Q: The target is an SHSP domain-containing protein from Bacillaceae: MDDFFTHSPLKNIVKQMDEFFTNALQENTLSIETTETDNEFLIFCKLPGVKKDQITIETFDKYVTITVKHEEISEMKKDHHLLNKSISYKHASRTIPVPPYVKTHQLKANYQDGLLKIIIPKKQRRKYEIEG

The starting binder is: RNLAKEFEKIEREMLKGLKPYISKKEFKELKKDFKKLKKLLSKYENPDVSKKEKQEAANEAIELKVKFRRILLRGIKKENQ

Structure prediction before any mutation:
Amino acid sequence: MDDFFTHSPLKNIVKQMDEFFTNALQENTLSIETTETDNEFLIFCKLPGVKKDQITIETFDKYVTITVKHEEISEMKKDHHLLNKSISYKHASRTIPVPPYVKTHQLKANYQDGLLKIIIPKKQRRKYEIEG
Amino acid sequence: RNLAKEFEKIEREMLKGLKPYISKKEFKELKKDFKKLKKLLSKYENPDVSKKEKQEAANEAIELKVKFRRILLRGIKKENQ
Repeated sequence: MDDFFTHSPLKNIVKQMDEFFTNALQENTLSIETTETDNEFLIFCKLPGVKKDQITIETFDKYVTITVKHEEISEMKKDHHLLNKSISYKHASRTIPVPPYVKTHQLKANYQDGLLKIIIPKKQRRKYEIEG
Repeated sequence: RNLAKEFEKIEREMLKGLKPYISKKEFKELKKDFKKLKKLLSKYENPDVSKKEKQEAANEAIELKVKFRRILLRGIKKENQ
């Protein structure tokens, strides 16, 4: 039912693109869980070892995009001497649709102990009485 | 096997689907970005390229994915108007 009313060729292209990049580049899938309270829509992303400045959150319409710019530093030491140091970067991103009843532009985020928490307040709902 | 060629289906669908919703300038920039992406994918597949350079190419490709997603989402919003 919902697919019939939300069908979009461009939405299908987004899905194909995500699948392509995941399979072709072995892009790490971000661990994302969503939940709701009475007043809020919540997105949780586990990012162990990631610093806050490596995370970007963007919104557009009813979508939230999380991008992580991973930095890997490798050091080799022998007898208390640094033998080698290398730096590599691995990016990952994911776009999450959010329900139409949330105020996406009022998104707030915090990051603590490797857990990104995104909080989006809900719009007030209207109830209509049925007369008869 | 040939990632640049595999992406060309998505490229064609994006150009066709986005054309009504983006300017000629944006369309031309999108084509330029597709060429850049295909070069990055070819570099990623090249066995003579170091692991570090392959990862840098993959990172740039993912940044282009984010850019393409933004353009696609803009098109979806206009499609619904």

A: Every structure and binding effect discussed here is a computational prediction, not a measurement.

Q: The first variant makes I62T and R74K in the binder's third helix, where I62 rests against target E27 and H91, and R74 against target F60. Which is predicted to bind more tightly, variant or start?

A: Neither; they look equivalent. Both new residues only graze the target, suggesting that neither original contact is essential. The start remains the working design.

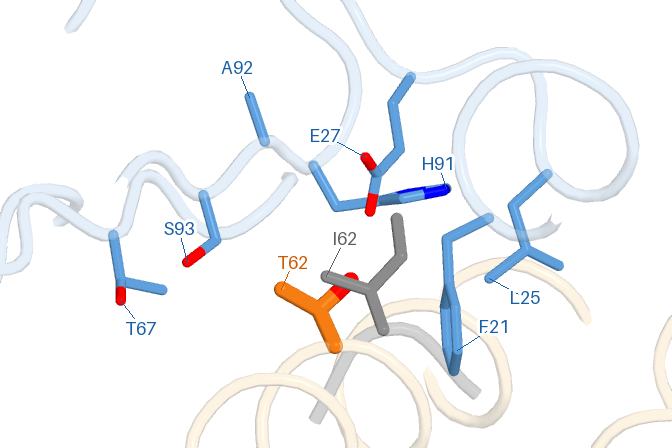
I62T near target E27 and H91, with the old side chain gray, the new one orange and target residues blue. These views use one predicted model apiece and draw its polar contacts as dashes; the description keeps to bonds found in a majority of the models.

Q: Binder E13 contacts target I13 and Q16, A61 grazes target F21 and L25, and E79 hydrogen-bonds to target S8. Should we expect E13S, A61E and E79K to improve binding?

A: No, expect a large decline. No reliable bound arrangement emerges, so contacts cannot explain it. Placing a charge beside hydrophobic F21 and L25 is one possible cause.

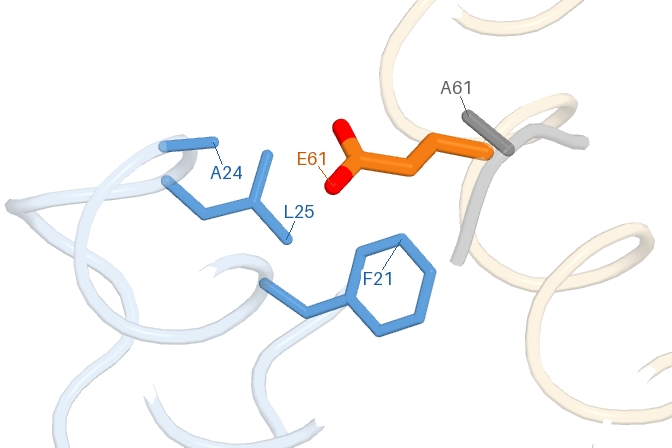
A61E beside target F21, A24 and L25.

Q: Next come E13M, E63D and G75A. Binder E13 hydrogen-bonds to target Q16 and E63 to target H91, while G75 brushes target L10. Do these edits disrupt association?

A: No, association is predicted to improve, and all three enter the working design. M13 lies against target I13 and Q16, D63 forms a salt bridge with target K69, and A75 still only brushes L10. Better nonpolar packing and the charge pair may both contribute.

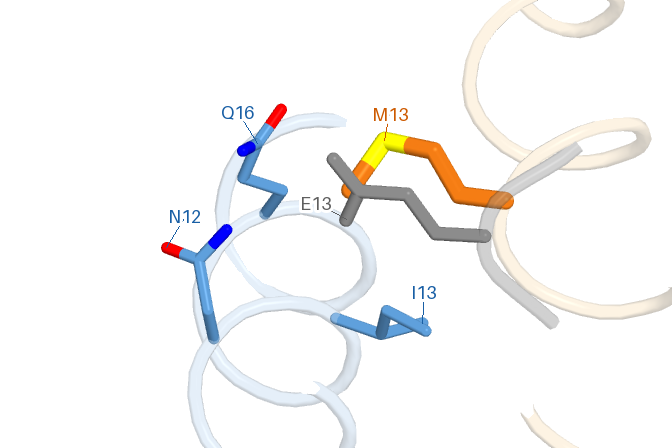
E13M beside target N12, I13 and Q16.

Q: In the third helix, binder R69 touches target M17 and T95 and pairs with target D18, while K77 currently has no steady partner. Are R69M and K77E a help, a hindrance or neither?

A: A large predicted help, and both join the working design. M69 nestles among target V14, M17, D18 and T95, while E77 meets target F60 and hydrogen-bonds to the D61 backbone. Flexible, nonpolar methionine may suit its partly hydrophobic surroundings better than arginine despite the lost salt bridge, though neither edit is isolated.

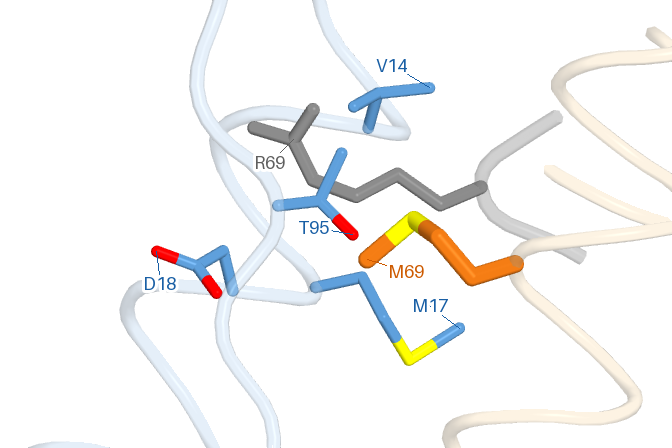
R69M among target V14, M17, D18 and T95.

Q: Binder K9 grazes target Q16, and Y44, in the second helix, leans on target L25. Which way does binding move with K9R and Y44F?

A: Neither way, by prediction, so the working design stands. R9 hydrogen-bonds to Q16 and F44 keeps the L25 contact, suggesting that the tyrosine hydroxyl is dispensable.

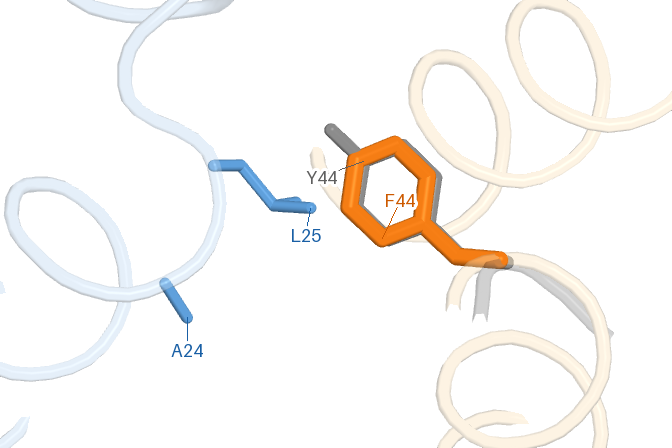
Y44F beside target A24 and L25.

Q: Binder F7 contacts target M17 and F20, and I76 contacts target L10 and K11. Do F7I and I76F make a weaker binder?

A: No, predicted binding is unchanged. I7 retains only F20, while F76 touches target L10 and Y63. Both sites seem to accept other hydrophobic shapes.

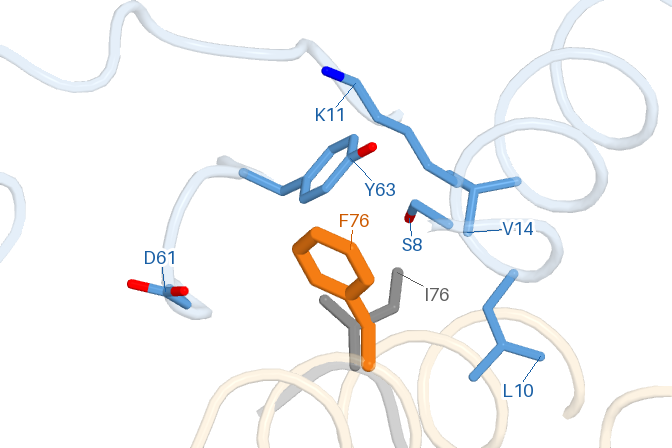
I76F near target L10, K11 and Y63.

Q: Binder F7 and I10 both meet target M17 and F20, I10 also reaches Q16, and A75 skims target L10. Which binds more tightly, the working design or the F7L, I10E, A75S variant?

A: Neither; they are modelled as equivalent. L7 keeps F20, E10 keeps M17 and F20, and S75 remains peripheral. Glutamate's methylene groups may replace some of isoleucine's packing.

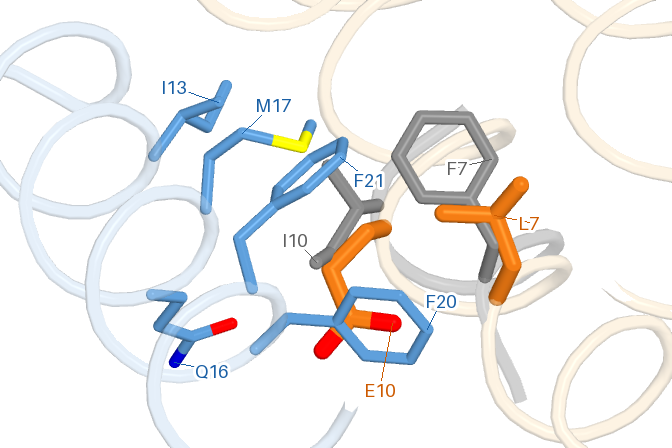
I10E and F7L near target Q16, M17 and F20.

Q: Binder I62 now contacts target L25, N28, H91 and A92, and L73 sits against target F60 and Y63. Should we expect improvement from I62T and L73A?

A: No, expect no meaningful change. T62 retains H91 and A92, and A73 retains F60. Binder I76 picks up target F60 and D61, perhaps compensating for the smaller side chains.

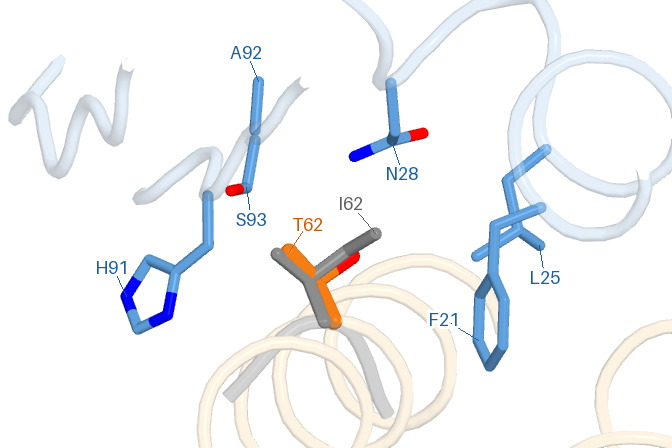
I62T near target L25, N28, H91 and A92.

Q: Binder F7 and F68 share target M17, while Q55 hydrogen-bonds to target N28 and touches K90. Do F7H, Q55M and F68M disrupt association?

A: No, computed association is unaffected. H7 touches target F20, M68 keeps M17, and M55 merely brushes target S88. The glutamine's hydrogen bond appears expendable.

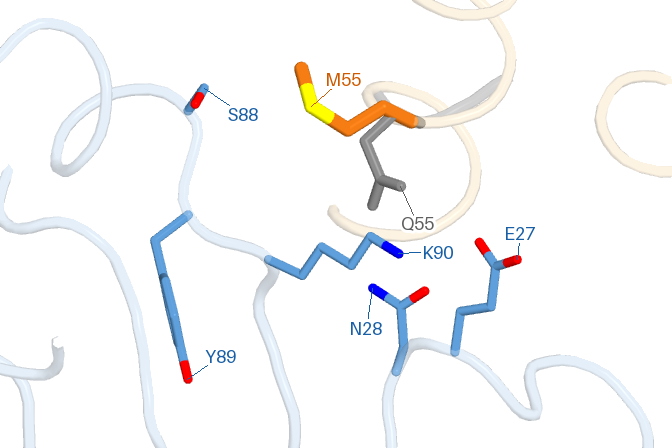
Q55M near target N28, S88 and K90.

Q: Binder M14 lies against target I13 and M17, and I76 against target L10 and K11. What is the verdict on M14F and I76A?

A: Neither help nor hindrance is predicted. F14 keeps both partners and A76 still reaches L10, which may preserve enough hydrophobic contact.

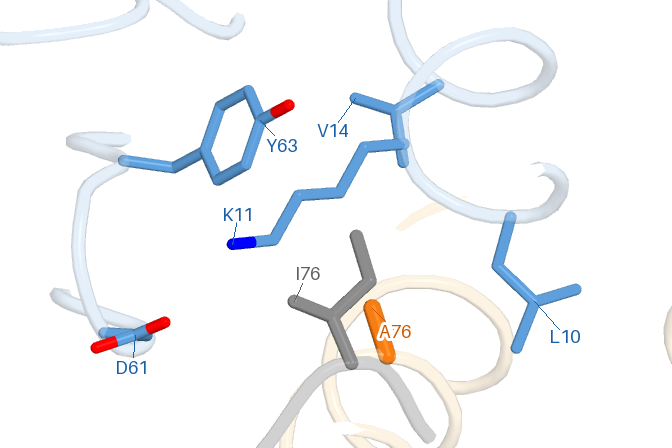
I76A near target L10, K11 and V14.

Q: Binder I10 contacts target Q16, M17 and F20, Q55 meets target N28 and K90, and A61 grazes target F21 and L25. Which direction does binding take with I10L, Q55I and A61T?

A: Sharply downward, in the prediction. L10 of the binder loses Q16, I55 loses N28, and T61 presses against F21 and L25. Since positions 10 and 55 tolerate other replacements, crowding by the larger, branched threonine is a plausible but unproven cause.

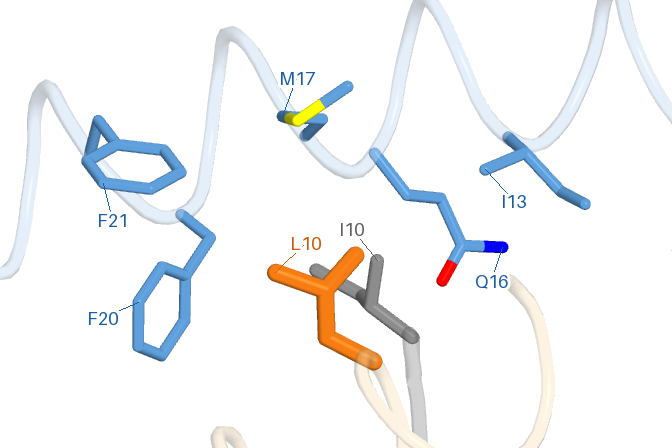
I10L near target Q16, M17 and F20.

Q: Binder D63 bonds with target K69 and H91, M69 sits among target V14, M17, D18 and T95, and R74 touches target F60. Do D63A, M69N and R74S weaken binding?

A: Yes, weaker binding is predicted. A63 loses the salt bridge and hydrogen bond, N69 trades its packing for a hydrogen bond to T95, and S74 hardly reaches F60. Lost nonpolar contact at 69 may matter, although the effects cannot be separated.

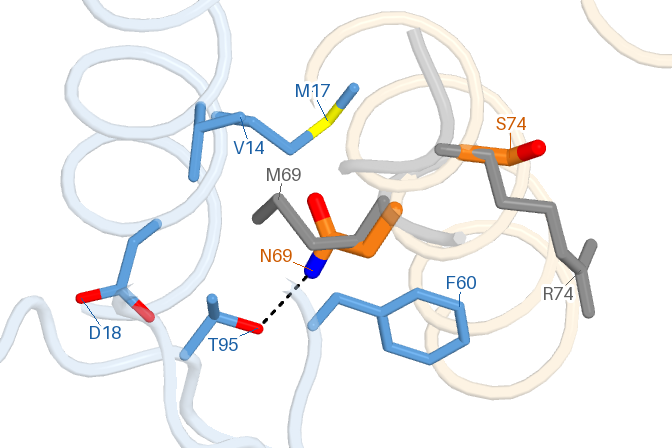
M69N and R74S with target V14, M17, F60 and T95.

Q: Binder Y21, in a loop, touches target L10, and R74 leans on target F60. Does the Y21V, R74L variant or the working design bind more tightly?

A: Neither, according to the prediction. V21 has no steady contact, while L74 keeps F60. Apparently neither the ring at 21 nor the charge at 74 is required.

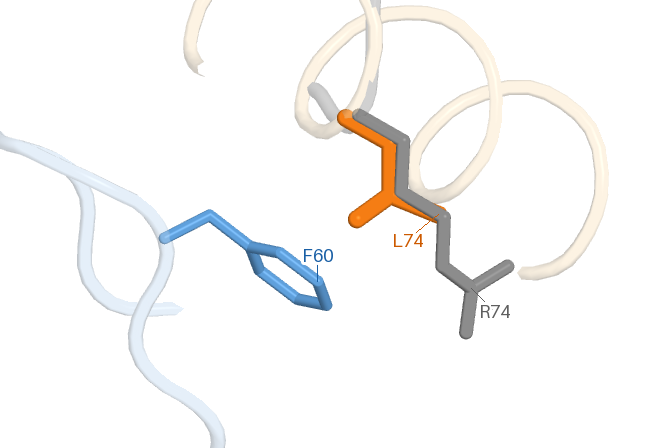
R74L beside target F60.

Q: Binder M13 contacts target I13 and Q16, and E79 hydrogen-bonds to target S8. Should M13V and E79D improve the binder?

A: No, expect little difference. V13 keeps I13, and the shorter D79 loses its bond. The Q16 and S8 contacts probably add little.

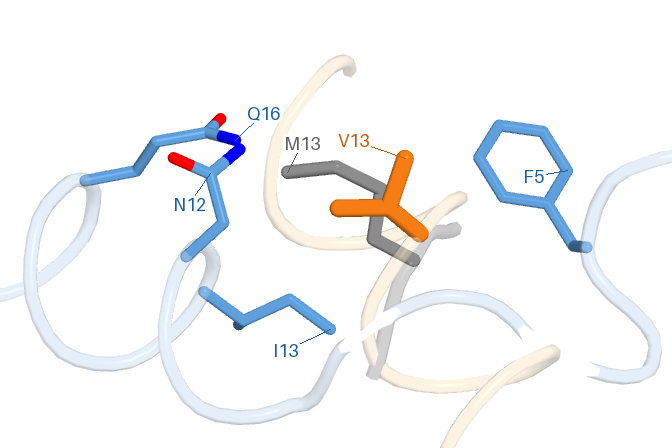
M13V near target I13 and Q16.

Q: Binder M14 meets target I13 and M17, and Q55 meets target N28 and K90. Do M14I and Q55R disrupt association?

A: No, modelled association holds steady. I14 preserves both contacts, and R55 shifts to target S88. Hydrophobic character seems more relevant than exact shape at 14.

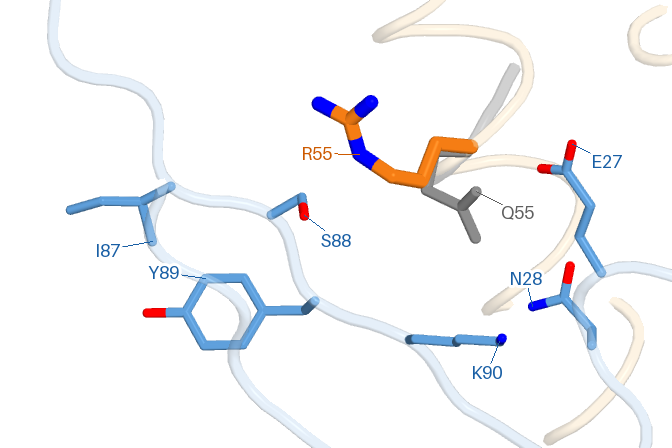
Q55R near target N28, S88 and K90.

Q: Binder K9 skims target Q16, and L40 has no steady target partner. Do K9P and L40V help or hinder?

A: Neither, as computed. P9 and V40 make no lasting target contact. Proline usually strains a helix, and the contacts do not explain why it is tolerated here.

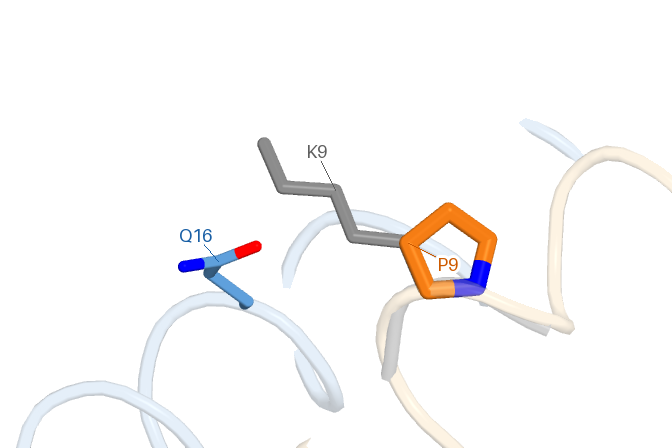
K9P near target Q16.

Q: Binder K9 lies at the edge of target Q16, and N80 hydrogen-bonds to target D61. Which way do K9E and N80D move binding?

A: No shift is predicted. E9 has no steady partner, and D80 puts a negative charge near negative D61. Flexibility near the chain's end may soften the repulsion.

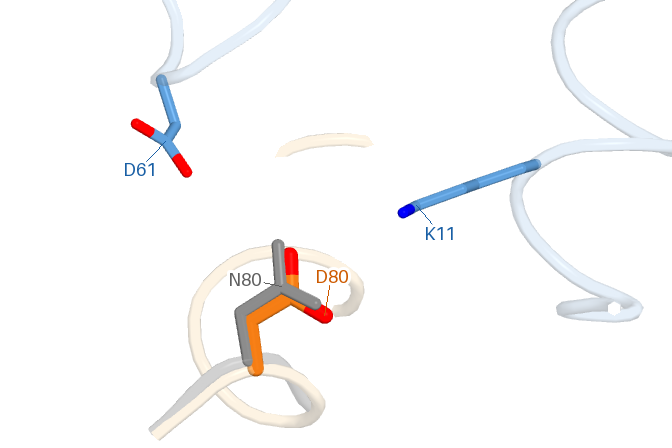
N80D near target K11 and D61.

Q: Binder M69 contacts target V14, M17, D18 and T95, and L73 contacts target F60 and Y63. Do M69R and L73I make a weaker binder?

A: Yes, far weaker by prediction. R69 regains the D18 salt bridge but loses V14, and I73 exchanges F60 for T95. With alanine tolerated at 73, the likelier cause is losing methionine, though isoleucine's branching could also hurt.

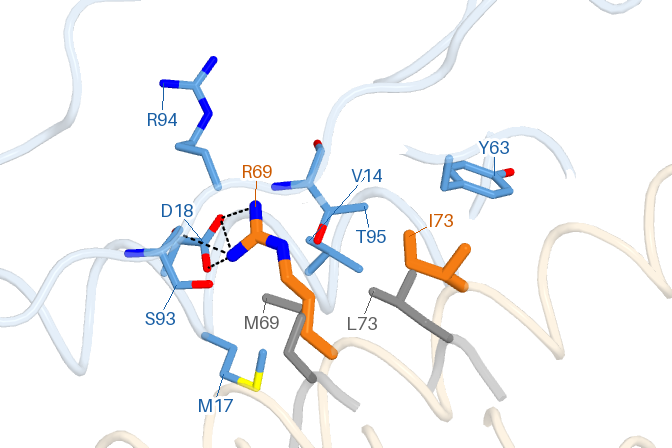
M69R and L73I near target V14, M17, D18, Y63 and T95.

Q: Binder Q55 touches target N28 and K90, and R74 touches target F60. Which binds more tightly, the Q55E, R74N variant or the working design?

A: They look equivalent in the prediction. E55 loses steady contact and N74 only grazes F60, again suggesting that both positions are peripheral.

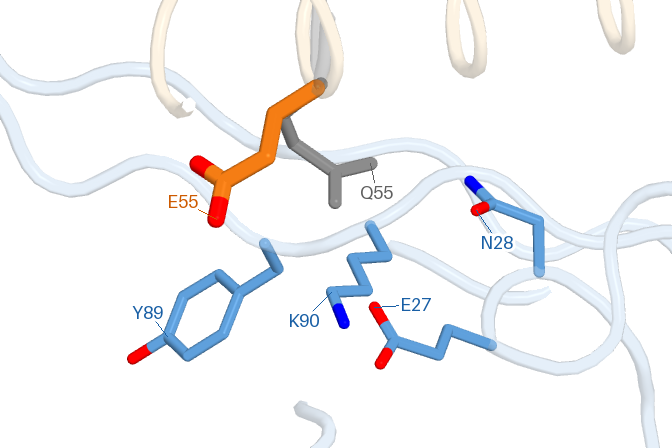
Q55E near target N28 and K90.

Q: Which design comes out best overall?

A: The working design carrying E13M, E63D, R69M, G75A and K77E, predicted to bind far better than the start: RNLAKEFEKIERMMLKGLKPYISKKEFKELKKDFKKLKKLLSKYENPDVSKKEKQEAANEAIDLKVKFMRILLRAIEKENQ

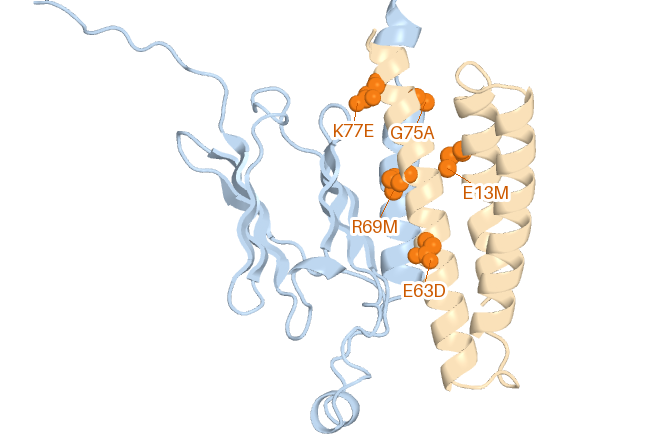
The final complex, with the target pale blue, the binder pale orange and side chains that differ from the start as orange spheres.

Q: What does this target want from a binder?

A: The predictions favor a broad hydrophobic face against target L10, I13, V14, M17, F20 and F21, supplied by binder positions including 7, 10, 13, 14, 37, 41, 68, 69 and 72. Several accept substitutes, while 37, 41 and 72 are untested. Methionine at 69 has the strongest support: it arrives with a large gain, and variants replacing it with asparagine or arginine decline, always alongside other edits.

Around that face, the favored design places binder D63 against target K69, and E77 beside target F60 and the D61 backbone. Binder K65 and R70, never edited, pair with target D18 and E58. Binder positions 9, 55, 74 and 76 appear permissive. The predictions favor keeping alanine at 61, avoiding larger or charged side chains there, and not trading nonpolar packing at 69 for a hydrogen bond or salt bridge.